Designing a nanobody against Immunity protein 22

The target is Immunity protein 22 from Pseudomonadota: MNKIDYSDDDDFYDQGFEHKGFVSIWIGLSNDKTDMDIDVLQNLCGVGYYELNNQEINHLDFGLVPIDFLIKDLSYSDTFVDHFMHYSRLKGIDHGRWIIAQYDFKYDPLKIKRPIQNDPIFIGYFHYLTME

The starting nanobody, numbered sequentially rather than by an antibody scheme: EVQLQESGGGLVQAGGSLRLSCAASGSISDVQFMGWYRQAPGKQREVVAVISASGSTMYVDSVKGRFTISRDNAKNTVYLQMNSLKPEDTAVYYCNVKKRASSYLSEWGKGTLVTVSS

Predicted structure:
């Protein structure tokens, strides 16, 4: 899949997702992420602008792994892991290939105007603390 | 830029032990994972073990119970203790670090050869 540039969309800068103190998290199940293929948030999740320096991705090269291994060592994860695990269990997700965390970001799929792909799966947004 | 220096490879009889070391230097402040991969002749490079900055570990099934990865964060050094070695463990072993899941922050050592004789 070729990377698509959405910077000309009317709402590219105006989705309202930037929100200090929250982290939005997705779990990838089926496809390996590569930097050359796609921008996951923009191409698969309908996100316009996001601050790349606030993104963390864990991919451990072991295929599907328990999701607690994916969230471990994400920045400040001790402050949100219990809430994340709760919502992941509610969605029936206990294993994944990779995880994306977007910090200072409060994703809302109801505001997305482009198709949202089934993978990666949005787990939720969570309040985090920088005193970890 | 991260620089990686492996050591500890060599020739060992089946059932023996070796300990690999890999020291990381340079721009290492945001290294999240350190790990060991191996490549046997004619095969693709495969993951062996990884360890996170907090000490969480994962191993490929074929080495579980025999290999132990450990990390000294003060020295920025990762170790692989390889016990009960089998001829099937013969490979070049590569050290790897990851700063974030982006592949461009993944840095590789030059490798150290481990040969396990029957």
């Amino acid at each position: 899949m070729n990377k698509i540039d959405y910077s000309d969309d009317d709402d590219f800068y105006d989705q309202g997702f930037e929100h200090k103190g929250f982290v939005s998290i997705w779990i990838g199940l089926s496809n390996d992420k590569t930097d050359m293929d796609i921008d996951v948030l923009q191409n698969l999740c309908g996100v316009g602008y996001y601050e790349l320096n606030n993104q963390e991705i864990n991919h451990l090269d072991f295929g599907l792994v328990p999701i607690d291994f994916l969230i471990k060592d994400l920045s400040y994860s001790d402050t949100f892991v219990d809430h994340f695990m709760h919502y992941s269990r509610l969605k029936g997700i206990d294993h994944g290939r990779w995880i994306i965390a977007q910090y200072d970001f409060k994703y809302d799929p109801l505001k997305i105007k482009r198709p949202i792909q089934n993978d990666p799966i949005f787990i939720g947004y969570f309040h985090y603390l920088t005193m970890e | 830029e991260v620089q990686l220096q492996e050591s500890g490879g060599g020739l060992v009889q089946a059932g023996g032990s070796l300990r690999l070391s890999c020291a990381a230097s340079g721009s290492i402040s945001d290294v999240q994972f350190m790990g060991w991969y191996r490549q046997a002749p004619g095969k693709q490079r495969e993951v062996v073990a990884v360890i996170s900055a907090s000490g969480s570990t994962m191993y490929v099934d074929s080495v579980k119970g025999r290999f132990t990865i450990s990390r000294d964060n003060a020295k920025n050094t990762v170790y692989l203790q390889m016990n009960s070695l089998k001829p099937e463990d013969t490979a070049v072993y590569y050290c790897n670090v990851k700063k974030r899941a982006s592949s461009y922050l993944s840095e590789w050592g030059k490798g150290t050869l481990v040969t396990v004789s029957s």

All structures here are computed, so every effect on binding is a prediction rather than a measurement.

Lys98, in the binder's CDR3 loop, forms a salt bridge with target Asp61. What does Lys98Ser do?

Result: The variant ranks far lower than its parent, the starting design, and is dropped. It has no reliable placement on the target. Serine is short and uncharged, so the likely cause is the loss of a positive partner for Asp61.

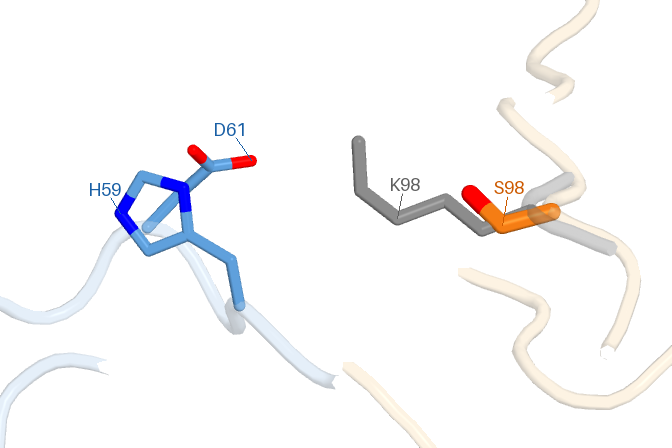
Lys98Ser laid onto the parent's pose near target His59 and Asp61, with the old side chain gray, the new one orange and target residues blue. Dashes in these pictures mark polar contacts in a single prediction; a bond that most other predictions lack is treated as absent in the text.

In the binder's CDR2, Val50 rests against target Phe62, Ser56 against target Lys72, and Met58 against target Phe62, Val65 and Phe69. How does Val50Ile/Ser56Trp/Met58Ser fare?

Result: The modelled interface deteriorates sharply, leaving no trustworthy pose, and the parent stays. Serine may uncover the hydrophobic patch, or the larger side chains may crowd it, but their effects cannot be separated.

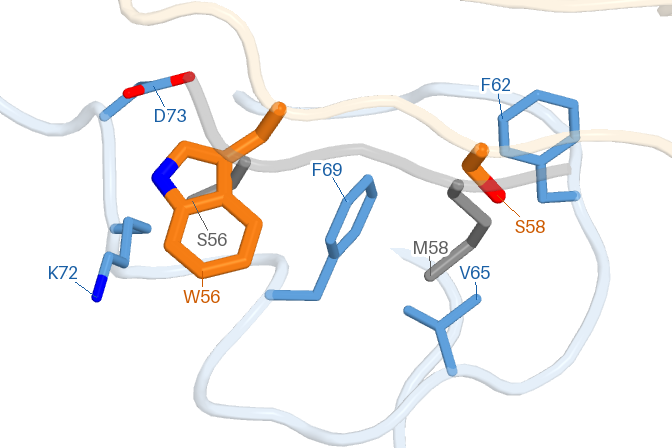
Met58Ser and Ser56Trp beside target Phe62, Val65, Phe69, Lys72 and Asp73.

Binder Lys99, in CDR3, makes no lasting contact with the target. What happens with Lys99Phe?

Result: This variant ranks higher and becomes the parent. Phe99 only grazes target Ile57 and His59, but binder Lys98 now leans on His59 and binder Ser102 gains a hydrogen bond to target Gln55. Binder Ser52 loses its packing against target Asp73. The benefit may be indirect, with the aromatic ring settling CDR3 along the target's strand.

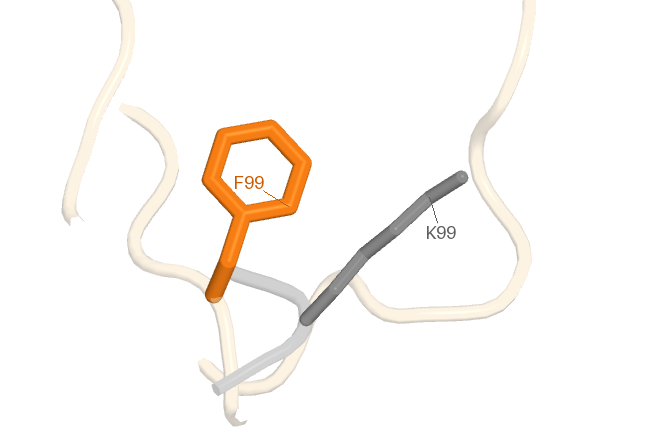
Lys99Phe, with no target residue near enough to be drawn.

Binder Met58 covers target Phe62, Val65 and Phe69, while in CDR3 Lys98 meets target His59 and Asp61, and Ala101 brushes target Ile57. What comes of Met58Ile/Lys98Glu/Ala101Gly?

Result: It ranks far lower, cannot be placed with confidence, and is discarded. Glutamate puts a negative charge where the parent pairs with negative Asp61. Repulsion is a plausible cause, although the other changes may contribute.

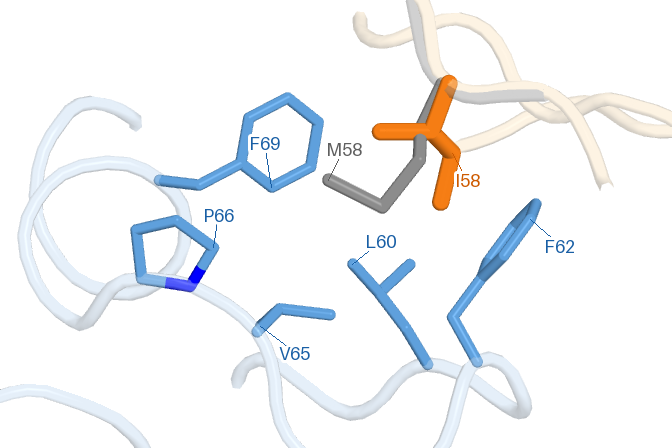
Met58Ile laid onto the parent's pose, near target Phe62, Val65 and Phe69.

Binder Asp30, in CDR1, has no regular target partner, whereas Met58 covers the target's hydrophobic patch and Lys98 pairs with target Asp61. Where does Asp30Asn/Met58Leu/Lys98Glu rank?

Result: It ranks far lower than the parent, which is kept. No dependable pose emerges. The shared charge reversal at binder position 98 is again the natural suspect, so little can be concluded about the accompanying changes.

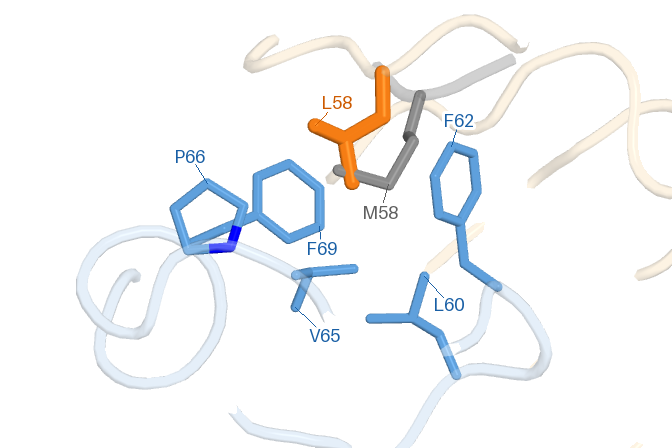
Met58Leu beside target Leu60, Phe62, Val65, Pro66 and Phe69.

Gln32, in the binder's CDR1, lies against target Asn58 and hydrogen-bonds to the backbone of target Asp73. What is the effect of Gln32His?

Result: The ranking is about level, and the parent keeps glutamine. Histidine touches target Asn58 and Asp73, and the hydrogen bond moves to the backbone of target Lys72. One polar contact seems to stand in for another.

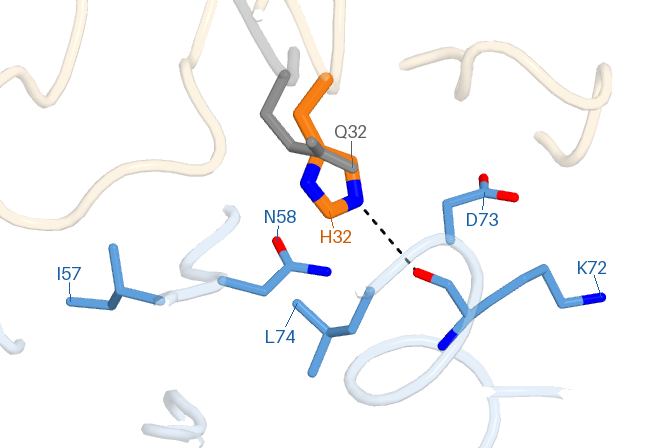
Gln32His among target Ile57, Asn58, Lys72, Asp73 and Leu74.

Binder Arg100, in CDR3, lies against target Glu56 and forms a salt bridge with it, while its backbone hydrogen-bonds to that of target Ile57. How does the interface respond to Arg100Tyr?

Result: The modelled interface deteriorates greatly, and the change is rejected. The binder's position becomes uncertain. Tyrosine can make the same backbone bond in principle, which suggests that arginine's charge and reach help hold this stretch in place.

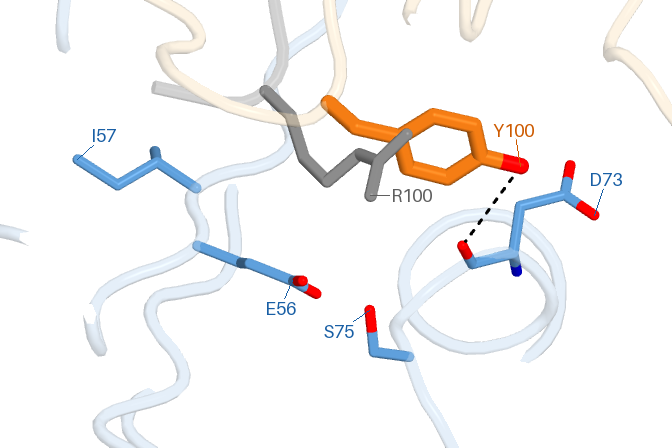
Arg100Tyr near target Glu56, Ile57, Asp73 and Ser75.

In the present parent, binder Lys98 has Phe99 beside it and contacts target His59 as well as Asp61. What does Lys98Ser do in this setting?

Result: Once more it ranks far lower, without a credible pose, and lysine stays. Whatever Phe99 adds, it apparently cannot make up for the missing salt bridge.

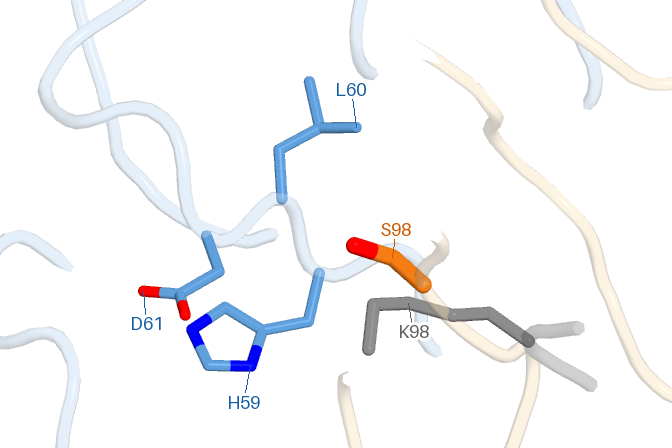
Lys98Ser beside target His59, Leu60 and Asp61.

Ser52, in the binder's CDR2, hydrogen-bonds to target Asp73. What follows from Ser52Glu?

Result: The modelled interface deteriorates severely, and serine is retained. The variant finds no convincing placement. A small hydroxyl suits an aspartate partner, whereas glutamate probably both crowds and repels it.

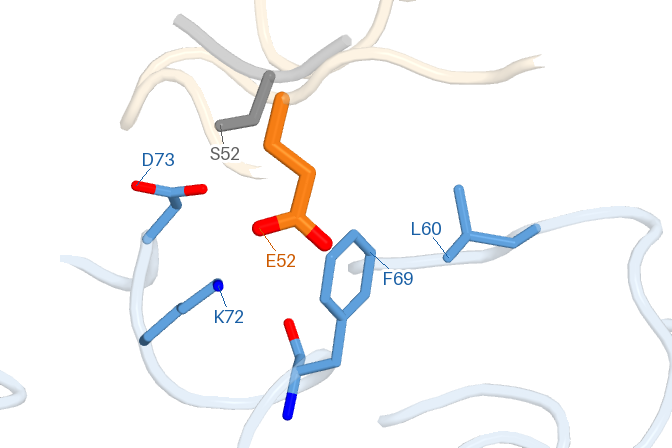
Ser52Glu laid onto the parent's pose, near target Leu60, Phe69, Lys72 and Asp73.

Binder Ser102, in CDR3, hydrogen-bonds to target Gln55. How does Ser102Thr, which adds a methyl group, compare?

Result: It ranks lower and is set aside. Threonine presses against target Leu52 and Gln55 without making the hydrogen bond. Binder Arg100 gains a hydrogen bond to target Ser75 but loses its backbone bond to target Ile57. The branched side chain may nudge CDR3 out of line with the strand.

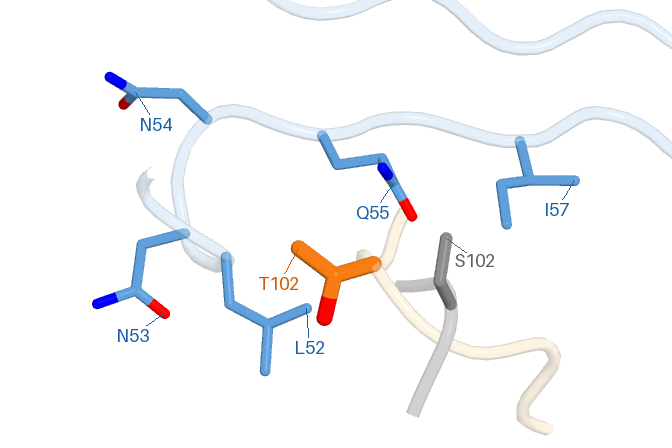
Ser102Thr with target Leu52, Asn53, Asn54, Gln55 and Ile57.

Ser56, in the parent's CDR2, touches target Phe69 and hydrogen-bonds to target Lys72. What does Ser56Tyr bring?

Result: The modelled interface deteriorates, so the parent stands. Tyrosine lies against both residues, but the hydrogen bond is gone, as is the one from binder Ser102 to target Gln55. The ring's packing seems not to repay those polar contacts.

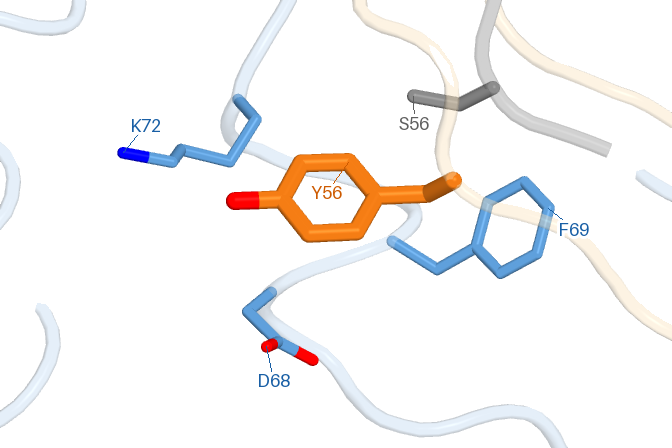
Ser56Tyr beside target Asp68, Phe69 and Lys72.

Binder Ser103, in CDR3, makes only glancing contact with target Leu52. Where does Ser103Leu land?

Result: The variant ranks lower and is not kept. Leucine reaches target Thr34, Ile57, His59 and Trp98, and the backbone of binder Ser54 gains a hydrogen bond to target Asp73. However, binder Ser102 loses its bond to target Gln55. Accommodating leucine may shift the loop, a reminder that more contact need not mean a better fit.

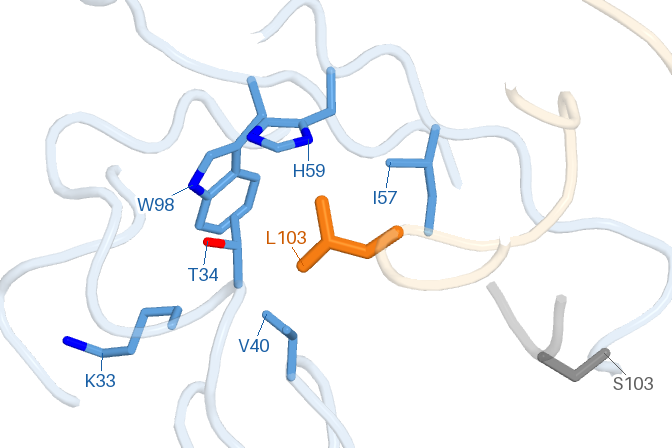
Ser103Leu, with the parent laid onto the new pose, near target Thr34, Ile57, His59 and Trp98.

Binder Ser56 still touches target Phe69 and hydrogen-bonds to target Lys72. What happens when Ser56Lys places a positive charge there?

Result: It ranks lower, and serine remains. Lysine forms a salt bridge with target Asp68 and lies along Phe69 and Lys72, without the old hydrogen bond. In CDR3, Lys98 loses contact with target His59, Arg100 its backbone bond to target Ile57, and Ser102 its bond to target Gln55. The new charge pair may come at the price of tilting the binder.

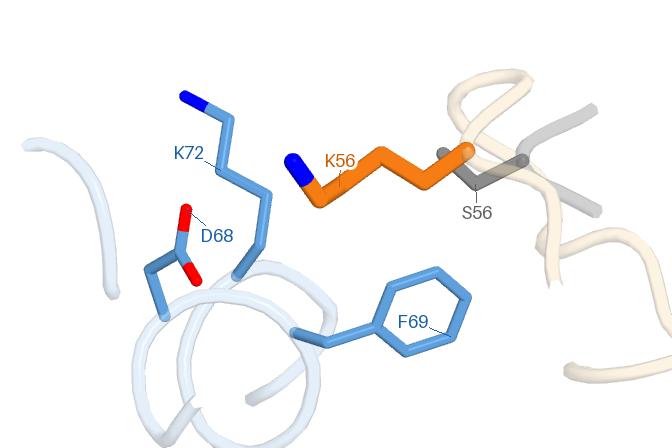
Ser56Lys near target Asp68, Phe69 and Lys72.

Ser54, in the binder's CDR2, hydrogen-bonds to target Asp73. How does Ser54Tyr turn out?

Result: The modelled interface deteriorates, and the change is dropped. Tyrosine merely rests against Asp73. Binder Tyr104 gains contact with target Ile57, but binder Phe33 leaves target Phe69, and the CDR3 hydrogen bonds to target Ile57 and Gln55 disappear. Tyrosine probably holds its hydroxyl too far out to replace that of serine.

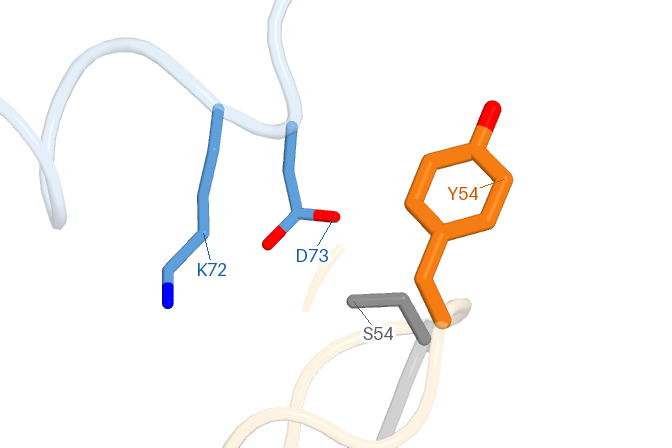
Ser54Tyr next to target Lys72 and Asp73.

In CDR2, Ser56 meets target Phe69 and Lys72 and Tyr59 skims target Phe62, while binder Lys98 contacts target His59 and Asp61. What is the outcome of Ser56Leu/Tyr59Phe/Lys98Arg?

Result: This combination ranks lower, leaving the parent in place. Leu56 touches the same partners without a hydrogen bond, and Phe59 remains peripheral. Arg98 keeps the salt bridge and bonds to the backbone of target His59, but binder Arg100 loses its backbone bond to target Ile57. The retained charge may explain why the fall is smaller than with serine or glutamate at position 98, though no single change can be blamed for it.

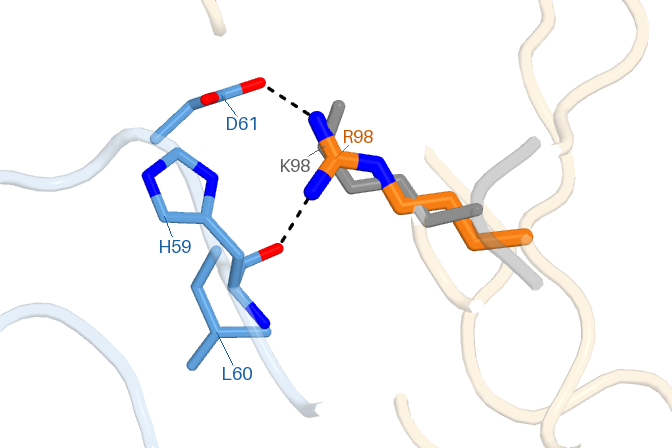
Lys98Arg beside target His59, Leu60 and Asp61.

Binder Ser106, in CDR3, has no consistent contact with the target. What does Ser106Asp do?

Result: The modelled interface improves, making this variant the parent. Asp106 only brushes target His59, while the backbone of binder Ser54 gains a hydrogen bond to target Asp73 and binder Ser102 settles against target Ile57. The aspartate's own contacts do not explain the gain, which may reflect how the loop sits.

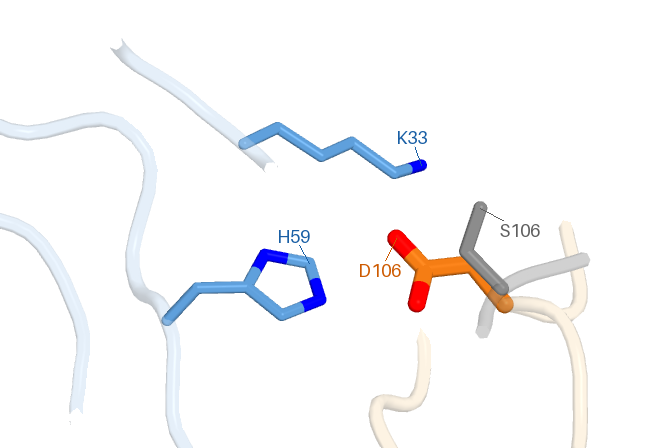
Ser106Asp with target Lys33 and His59.

Binder Gln32 contacts target Asn58 and the backbone of target Asp73. In CDR2, Ala53 grazes Asp73 and Met58 covers target Phe62, Val65 and Phe69. How does Gln32Asn/Ala53Arg/Met58Leu fare?

Result: It ranks higher, and all three changes are kept. Asn32 hydrogen-bonds to target Asn58 and the backbone of target Lys72. Arg53 lies against Asp73 and bonds to it through its own backbone, with no salt bridge seen. Leu58 covers the same patch as methionine. Added hydrogen bonding with preserved packing is a plausible reason, but the credit belongs to the set.

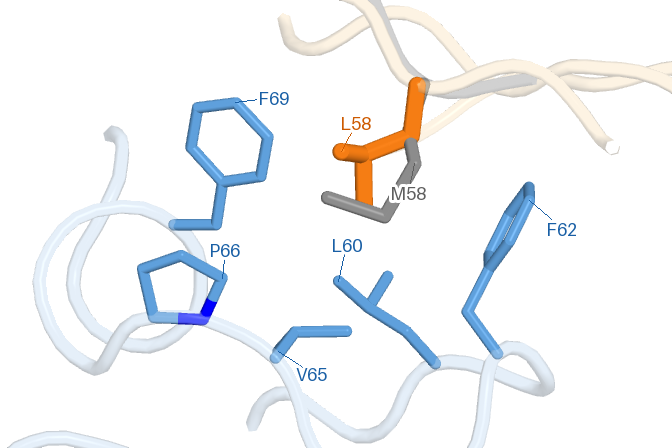
Met58Leu among target Leu60, Phe62, Val65, Pro66 and Phe69.

The best design overall carries Gln32Asn/Ala53Arg/Met58Leu/Lys99Phe/Ser106Asp. It ranks far higher than the start, and its predicted interface is moderately confident.

Its sequence is: EVQLQESGGGLVQAGGSLRLSCAASGSISDVNFMGWYRQAPGKQREVVAVISRSGSTLYVDSVKGRFTISRDNAKNTVYLQMNSLKPEDTAVYYCNVKFRASSYLDEWGKGTLVTVSS

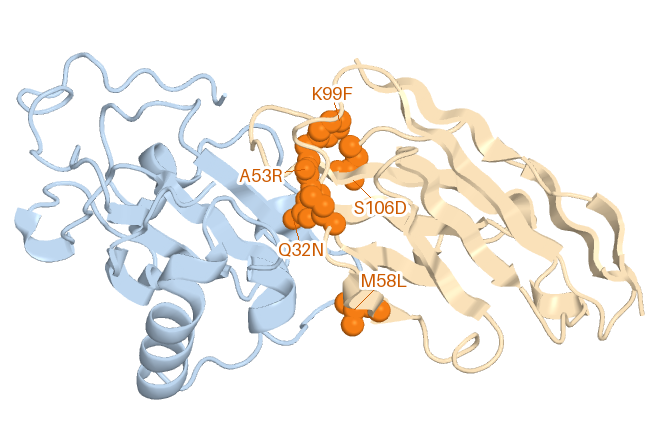
The whole final complex, with the target pale blue, the binder pale orange and the side chains that differ from the start as orange spheres.

Against this target, the predictions favor positive CDR3 side chains opposite the acidic residues: Lys98 for target Asp61 and Arg100 for target Glu56. Every variant that removes either charge ranks far lower. They also favor serine at binder position 102 and intact hydrogen bonds to target Gln55 and Ile57, which often vanish in lower-ranked variants. Binder Phe99 and Asp106 each help despite scarcely touching the target.

The target's hydrophobic surface of Leu60, Phe62, Val65 and Phe69 is covered in the model by nonpolar binder residues: Phe33, Val47, Val50 and Leu58. Beside them, framework Tyr37 hydrogen-bonds to target Asp61. Around target Lys72 and Asp73, the predictions favor small hydrogen-bonding serines at binder positions 52, 54 and 56, and accommodate a polar residue at 32 and arginine at 53. They argue against acidic side chains facing target Asp61 or Asp73, and against larger residues at binder positions 54, 56, 102 and 103, where new packing comes with lost hydrogen bonds.